# Reading a minibinder interface on RidA

The surface that this binder covered on the enamine deaminase RidA, from an unclassified deltaproteobacterium, was mostly helical, with a loop from near the start of the chain alongside. It offered nonpolar side chains interspersed with polar and charged ones. The binder was an 80-residue miniprotein with three helices.

Target sequence: MRKSIGKVYHAGGRMPWGEGAVARGTFVFLSGTTGRDPETDLCPPSMGEQTLMCWDRIKESLEKVGTSCKNIVQRVTYVTDMDEWFSHGLLFQNRWMAKNCPELLDDEPGSALIGVTRLALREMKVEIMVVAVIPE

Starting binder: MKSKKDKKYKEELIEEIKKFTKKELKTLIRALGRQLRLMDPNFDFSFFNLDGDFDPEEYYEFVVEMIEILLEISDDDDDD

Backbone model:
Amino acid sequence: MRKSIGKVYHAGGRMPWGEGAVARGTFVFLSGTTGRDPETDLCPPSMGEQTLMCWDRIKESLEKVGTSCKNIVQRVTYVTDMDEWFSHGLLFQNRWMAKNCPELLDDEPGSALIGVTRLALREMKVEIMVVAVIPE
Amino acid sequence: MKSKKDKKYKEELIEEIKKFTKKELKTLIRALGRQLRLMDPNFDFSFFNLDGDFDPEEYYEFVVEMIEILLEISDDDDDD
């Protein structure tokens, strides 16, 4: 079982995040995923492109263990530049989700967005850490 | 748009969005609208019920405008 706690409203408008999620089943704790392409060992140059790589890799990892992105219960996003995140990181994420997993936009997990000075390698602009469930 | 990166990102987003189904486009319009409302709380949505029923293909130009606005807001973080 995986269920969003609820939608968040501010001044009568729906926010782009949810309050959190409740789940029962086997939990999957992924390591933080960066925008490094596992085939080339390189990060694409933009935060938006790295964000697409993050989500493609997360999707693949969850599918390996018999679940999918719609079963994510918590997500933390680490970015090295908050302005770049809001200019095209988030734009590319919304595009990815609309195509690949609209449940992340409509039945939201718990989430946080955090700015950091740098990630492990200097070219890394975004890292996403998720917890998902294989629901019972 | 203030930079070459923003023009490139806009063009990439628009090209991909042209390939979306109606369902995908509707989901995207709602997501971008919620993003815009967060980043520009004074933006006037009175012409459009974001959570209502609408034909997403009639709002393709609005998607382009939302992308332009969102890119421009993020570029203008240095206040004079």

Every structure and binding label here came from computation rather than experiment. A script chose the mutations, and each candidate was built on, and compared with, the best design so far, called the baseline.

## Around the target's Asn94 and Arg95

The first candidate carried A31T in binder helix 2, where alanine rested against the target's Asn94 and Leu105. Think of it as a large downgrade to predicted binding. The complex could no longer be modelled with confidence, perhaps because the larger, branched threonine did not fit a closely packed site.

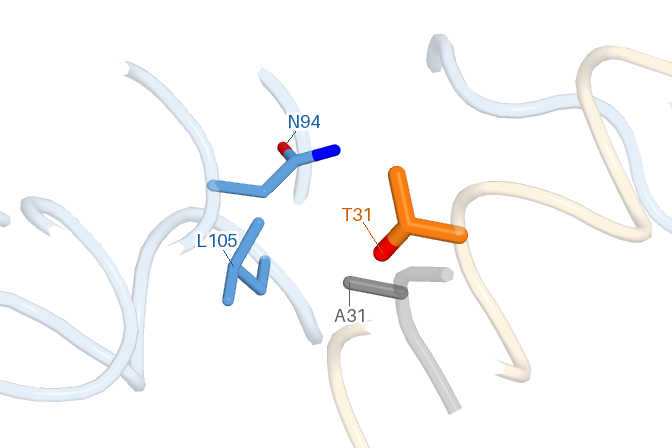
A31T beside the target's Asn94 and Leu105, with the old side chain in gray, the new one in orange and target residues in blue. Only one of the repeated predictions is pictured each time, with dashes for its possible hydrogen bonds; the text follows the consensus of the predictions, so the two can differ.

D6N changed a helix 1 aspartate that had no lasting contact with the target. In this variant, predicted binding was much stronger, and it became the baseline. Asn6 made no steady contact either, but the backbones of binder Glu12 and Leu13 now hydrogen-bonded to the target's Arg95, and binder Ile17 packed against that arginine. Binder Tyr9 lost the target's Ser46 and Phe92, and Leu13 stopped packing on Arg95. Removing the charge may have helped indirectly, by letting the helix settle differently.

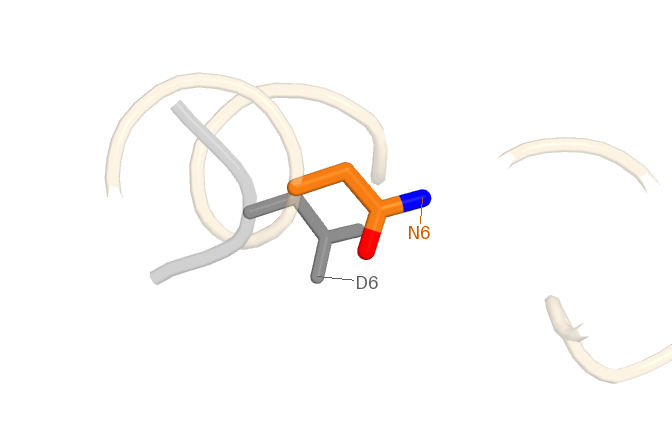
D6N, with no target residue near enough to draw.

E16I replaced a helix 1 glutamate lying against the target's Arg95. The prediction was a much looser binder than the baseline. Isoleucine still touched Arg95, but both backbone hydrogen bonds to it disappeared, and binder Glu12 came near the target's similarly charged Glu49. An acidic neighbour may have helped position the arginine.

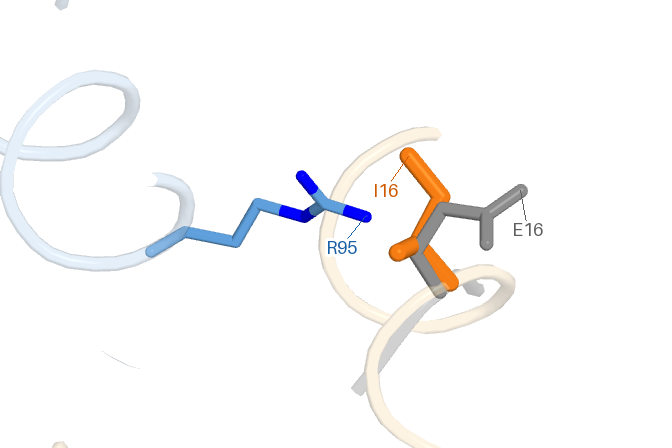
E16I with the target's Arg95.

## Near the target's Leu91 and Asp106

The next candidate combined R30L and L70S. Binder Arg30, in helix 2, formed a salt bridge with the target's Asp106, while Leu70, in helix 3, lay against the target's Leu91. Think of the pair as a major setback for predicted binding. Leu30 made no steady contact, and Ser70 still reached Leu91 but offered less nonpolar surface. Either loss could have mattered.

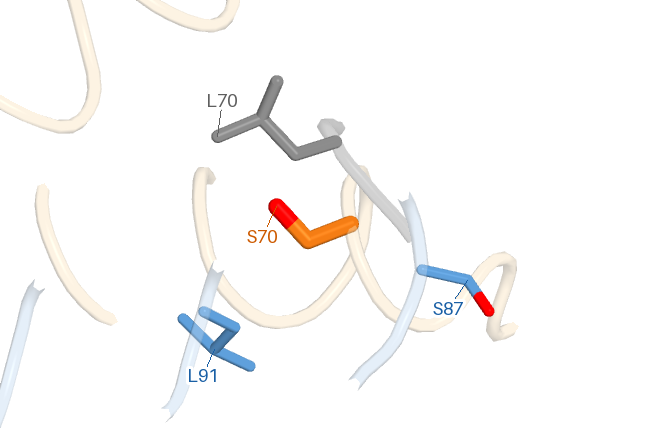
L70S with the target's Ser87 and Leu91.

Y9W came with R34P. Tyr9, in binder helix 1, touched the target's His88. Arg34, in helix 2, lay along the target's Arg14, Met15 and Pro16, hydrogen-bonded to the Leu105 backbone and paired with Asp106. In this variant, the modelled association was far weaker, with no reliable placement of the binder. Proline disrupts helices and cannot reproduce arginine's interactions, making it a plausible cause, though the tryptophan was not tested separately.

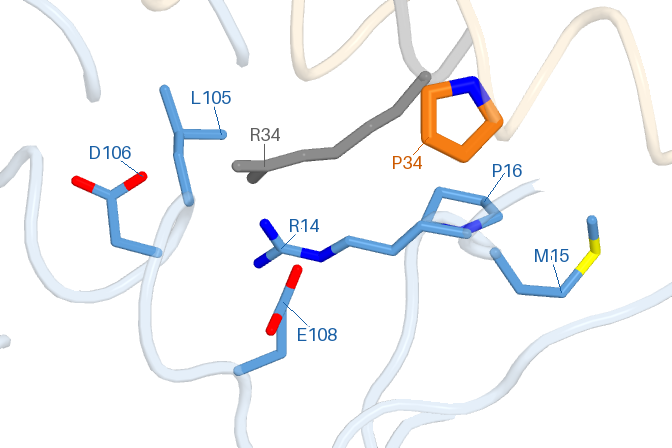
R34P with the target's Arg14, Met15, Pro16, Leu105, Asp106 and Glu108.

E16Q and L32H altered the binder glutamate beside the target's Arg95 and a helix 2 leucine that only grazed the target's Leu91 and Asn94. This candidate was expected to bind much more loosely. Its position on the target was uncertain. Losing the charge might have mattered, as might putting a polar ring where leucine perhaps supported the binder's fold.

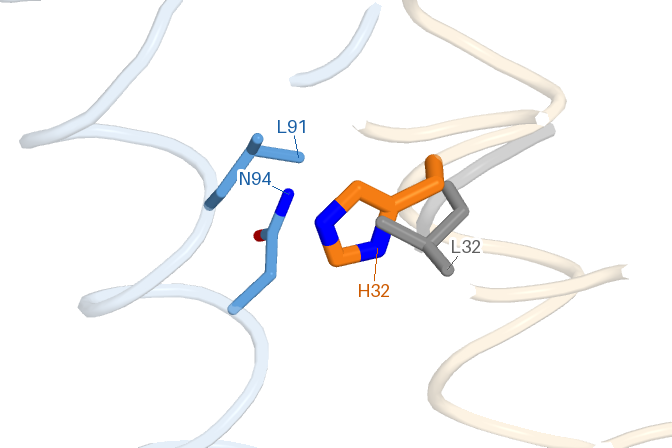
L32H with the target's Leu91 and Asn94, the variant overlaid on the earlier design's pose.

L13F was paired with F20R. Binder Leu13 nestled against the target's Leu91 and Phe92, and Phe20, in the loop after helix 1, lay on the target's Arg95 and Lys99. Think of these as a steep downgrade in predicted affinity. Phe13 touched Leu91 and Arg95 but not Phe92, while Arg20 touched Lys99 and hydrogen-bonded to the Arg95 backbone. Binder Glu16 gained a salt bridge to Arg95, yet both binder backbone bonds to it were lost. Extra bulk, or a positive charge beside two basic residues, may have unsettled the region.

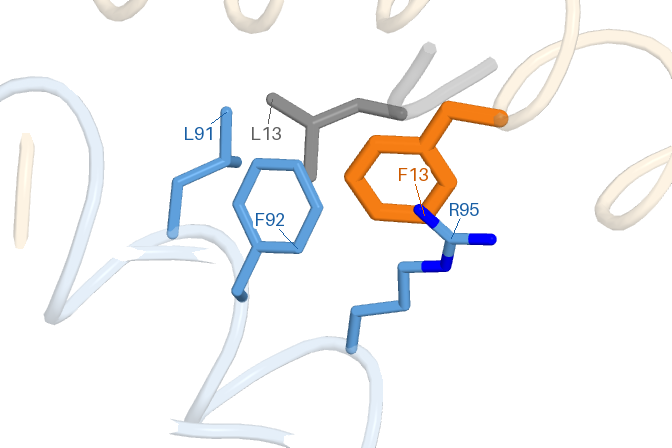
L13F with the target's Leu91, Phe92 and Arg95.

T27W and R34N both fell in helix 2, where Thr27 touched the target's Ala98 and Pro102, and Arg34 stretched between the target's loop and Asp106. In this variant, computed binding was far weaker. Trp27 lay against Leu105 and Asp106 instead. Asn34 still contacted Arg14 and Met15 but lost Pro16, Leu105 and the salt bridge, and binder Arg30 drew near the target's positive Arg14. Both tryptophan's bulk and asparagine's short reach were plausible causes.

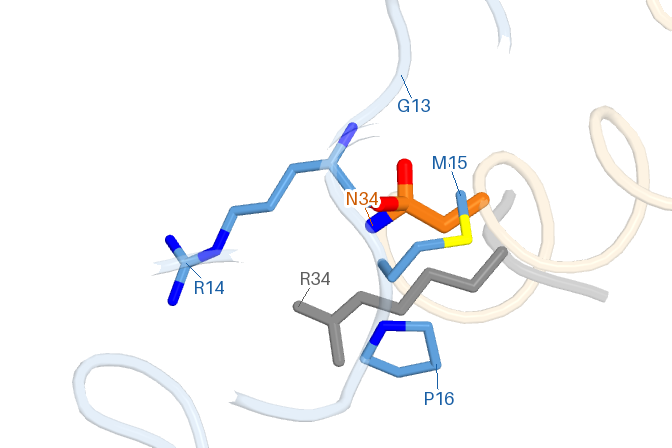
R34N with the target's Gly13, Arg14, Met15 and Pro16, the old binder overlaid on the new pose.

## Along binder helices 1 and 2

L13G and Q35M changed the binder leucine on the target's Leu91 and Phe92, and a helix 2 glutamine that touched the target's Leu90 and hydrogen-bonded to Asn94 and the Phe86 backbone. The forecast was much looser binding. No dependable complex emerged. Glycine removes packing and tends to destabilize helices, while methionine lacks glutamine's hydrogen-bonding amide, so either could have been responsible.

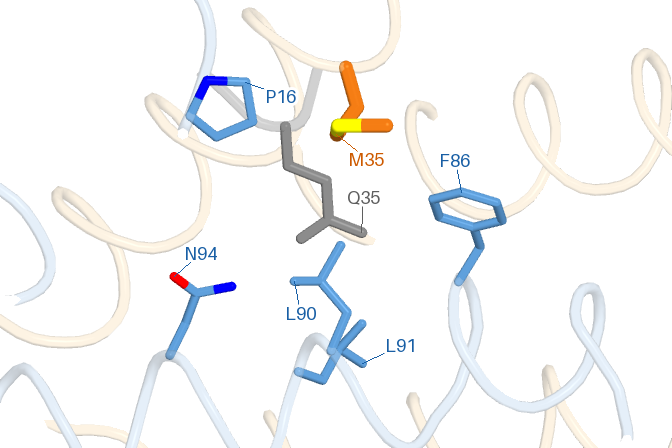
Q35M with the target's Pro16, Phe86, Leu90, Leu91 and Asn94.

L28V shortened a helix 2 leucine that rested on the target's Asn94 and Ala98. Think of it as a large loss in predicted binding. The binder could not be placed confidently. Although valine is also nonpolar, it reaches less far and favors helices less, which may explain why such a modest change cost so much.

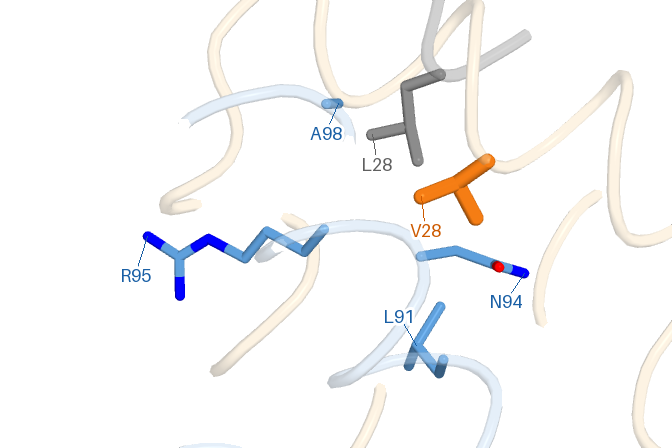
L28V with the target's Leu91, Asn94, Arg95 and Ala98.

E12Y accompanied F20Q. Binder Glu12 touched the target's Phe92 and bonded through its backbone to Arg95, while binder Phe20 covered Arg95 and Lys99. In this variant, the predicted hold on the target was much weaker. Tyr12 reached the target's Leu52 as well as Phe92, but Gln20 merely brushed its neighbours. Both backbone bonds to Arg95 vanished, as did the salt bridge from binder Glu24 to Lys99. The added packing apparently did not compensate.

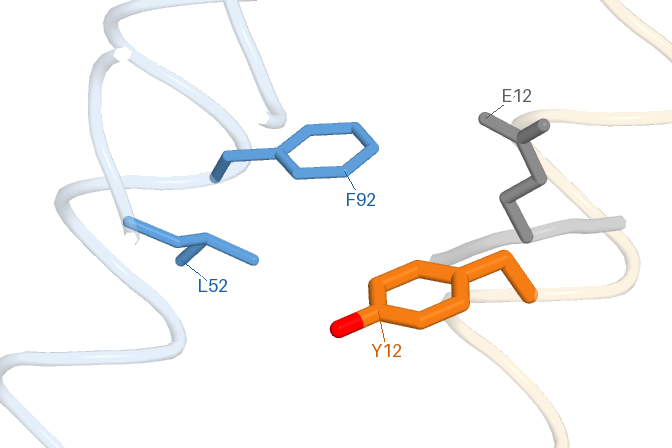
E12Y with the target's Leu52 and Phe92.

L13Q on its own changed the helix 1 leucine that sat against the target's Leu91 and Phe92. The result was a binder predicted to be far looser. Glutamine kept both neighbours and also packed against and hydrogen-bonded to Arg95, but binder Glu12 lost its backbone bond there and approached the target's Glu49. A polar amide probably suited this greasy patch poorly, even with a hydrogen-bond partner available.

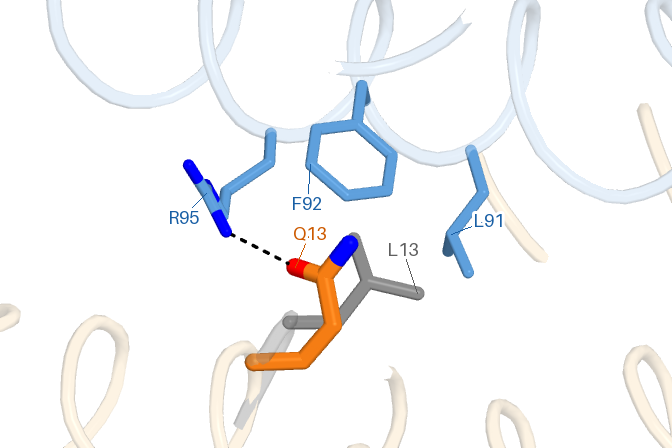
L13Q with the target's Leu91, Phe92 and Arg95.

E24Y replaced the helix 2 glutamate that lay against the target's Lys99 and formed a salt bridge with it. Think of it as a severe downgrade to expected binding. The model gave no trustworthy arrangement of the two proteins. Tyrosine removed the complementary charge and added bulk, either of which might have dislodged this end of the helix.

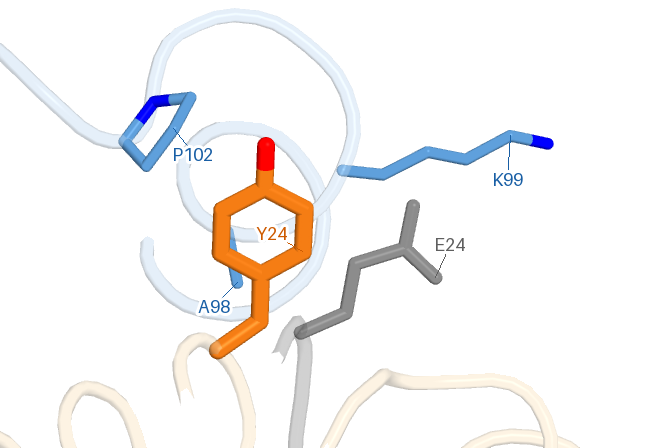
E24Y with the target's Ala98, Lys99 and Pro102.

## The target's Trp17 and Phe86 region and the binder's tail

L38E changed a helix 2 leucine surrounded by the target's Met15, Pro16, Trp17 and Phe86. In this variant, predicted binding fell far below the baseline. Glutamate kept Pro16 and Trp17 but lost Met15 and Phe86, although binder Arg37 picked up Met15. Placing a charge among nonpolar side chains was probably costly.

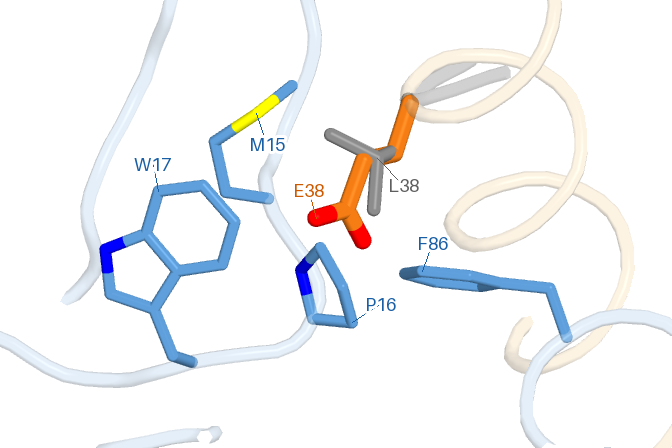
L38E with the target's Met15, Pro16, Trp17 and Phe86.

D55T and L70I altered a binder loop aspartate with no steady target contact and the helix 3 leucine on the target's Leu91. This candidate was predicted to bind more tightly and became the baseline, retaining D6N. Thr55 stayed out of contact, Ile70 kept Leu91, and binder Ile67 now touched Leu91 too. Better nonpolar packing was a possible reason, but neither mutation could be credited alone.

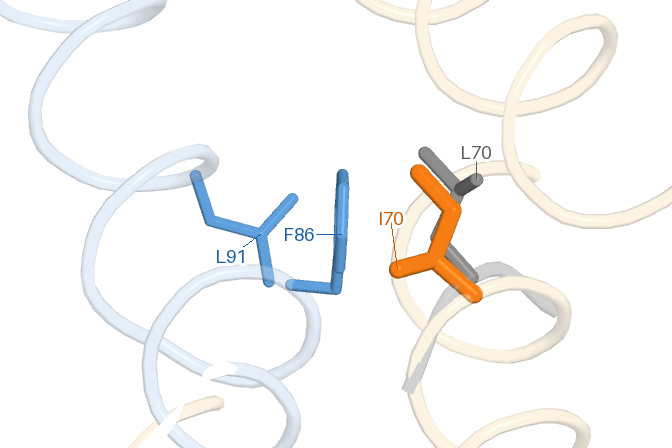
L70I with the target's Phe86 and Leu91.

E16R and Q35F replaced the binder glutamate beside the target's Arg95 and the glutamine bonded to the target's Phe86 backbone and Asn94. Think of the combination as a sharp drop in predicted affinity. The binder's placement was again unreliable. Arg16 could have repelled Arg95, and Phe35 could not supply the side-chain hydrogen bonds, so both were suspects.

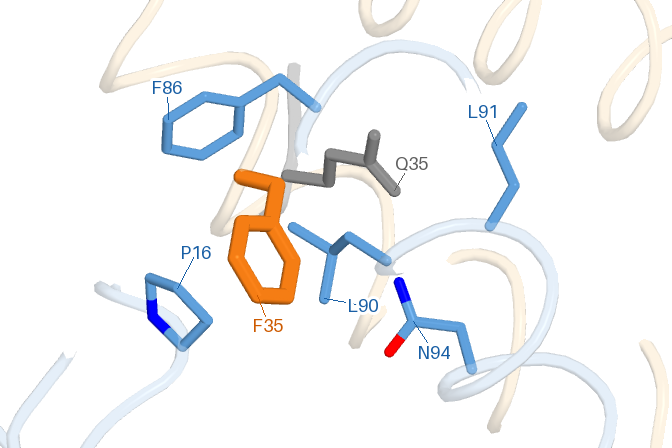
Q35F with the target's Pro16, Phe86, Leu90, Leu91 and Asn94, the variant overlaid on the earlier design's pose.

D76E and D77I changed the binder's acidic tail, where Asp76 had no lasting contact and Asp77 sat near the target's likewise negative Asp83. In this variant, predicted binding was about as strong as before, and the baseline stayed. Glu76 made no steady contact, and Ile77 only skimmed Asp83. Removing the apparent repulsion brought no clear benefit, perhaps because the tail was flexible.

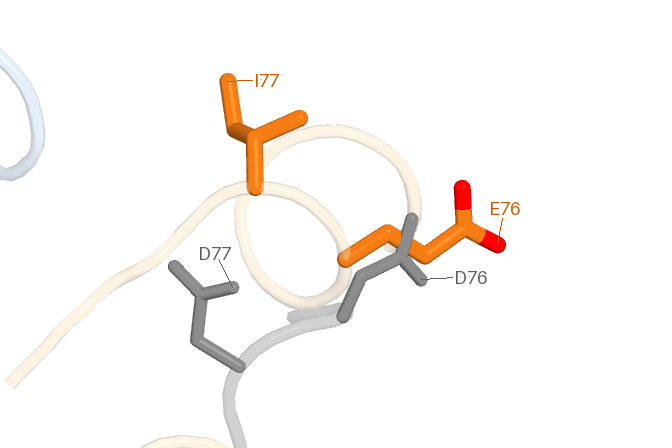
D76E and D77I, with the old binder overlaid on the new pose and no target residue near enough to draw.

## The interface as a whole

The best design carried D6N, D55T and L70I. It had a confidently modelled interface and was predicted to bind far better than the start.

Final binder: MKSKKNKKYKEELIEEIKKFTKKELKTLIRALGRQLRLMDPNFDFSFFNLDGDFTPEEYYEFVVEMIEIILEISDDDDDD

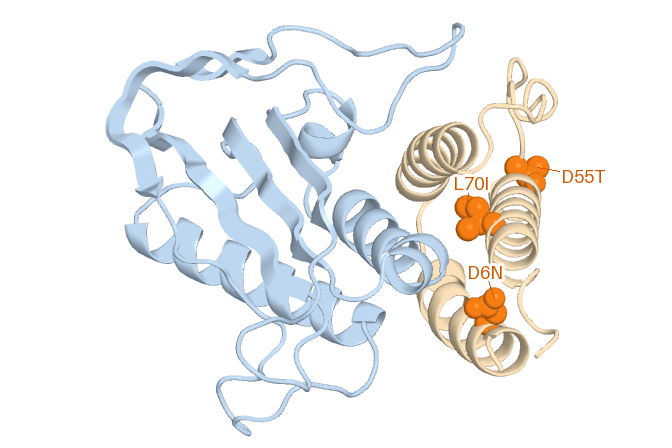
The final complex, with the target in pale blue, the binder in pale orange and side chains that differ from the start as orange spheres.

The predictions favored a closely fitted helix 2, with small Ala31 against the target's Asn94 and Leu105, Leu28 against Asn94 and Ala98, and Leu38 against the target's loop and Phe86. The target's Leu91 suited nonpolar partners, namely binder Leu13, Ile67, Ile70 and Leu71.

Among polar contacts, the predictions favored acidic binder Glu16 and Glu24 beside the target's Arg95 and Lys99, and backbone bonds from binder residues 12 and 13 to Arg95. Paired mutations gave less direct support for keeping binder Phe20, Arg30 and Arg34 opposite their partners (Arg95 and Lys99 for the ring, Asp106 for the arginines), and Gln35 for its hydrogen bonds. Binder position 6 did better with asparagine than aspartate despite lying outside the interface.

The changes to avoid, on these predictions, were branched threonine or valine at binder positions 31 and 28 respectively, polar or charged side chains at 13 and 38, and loss of the acids at 16 and 24.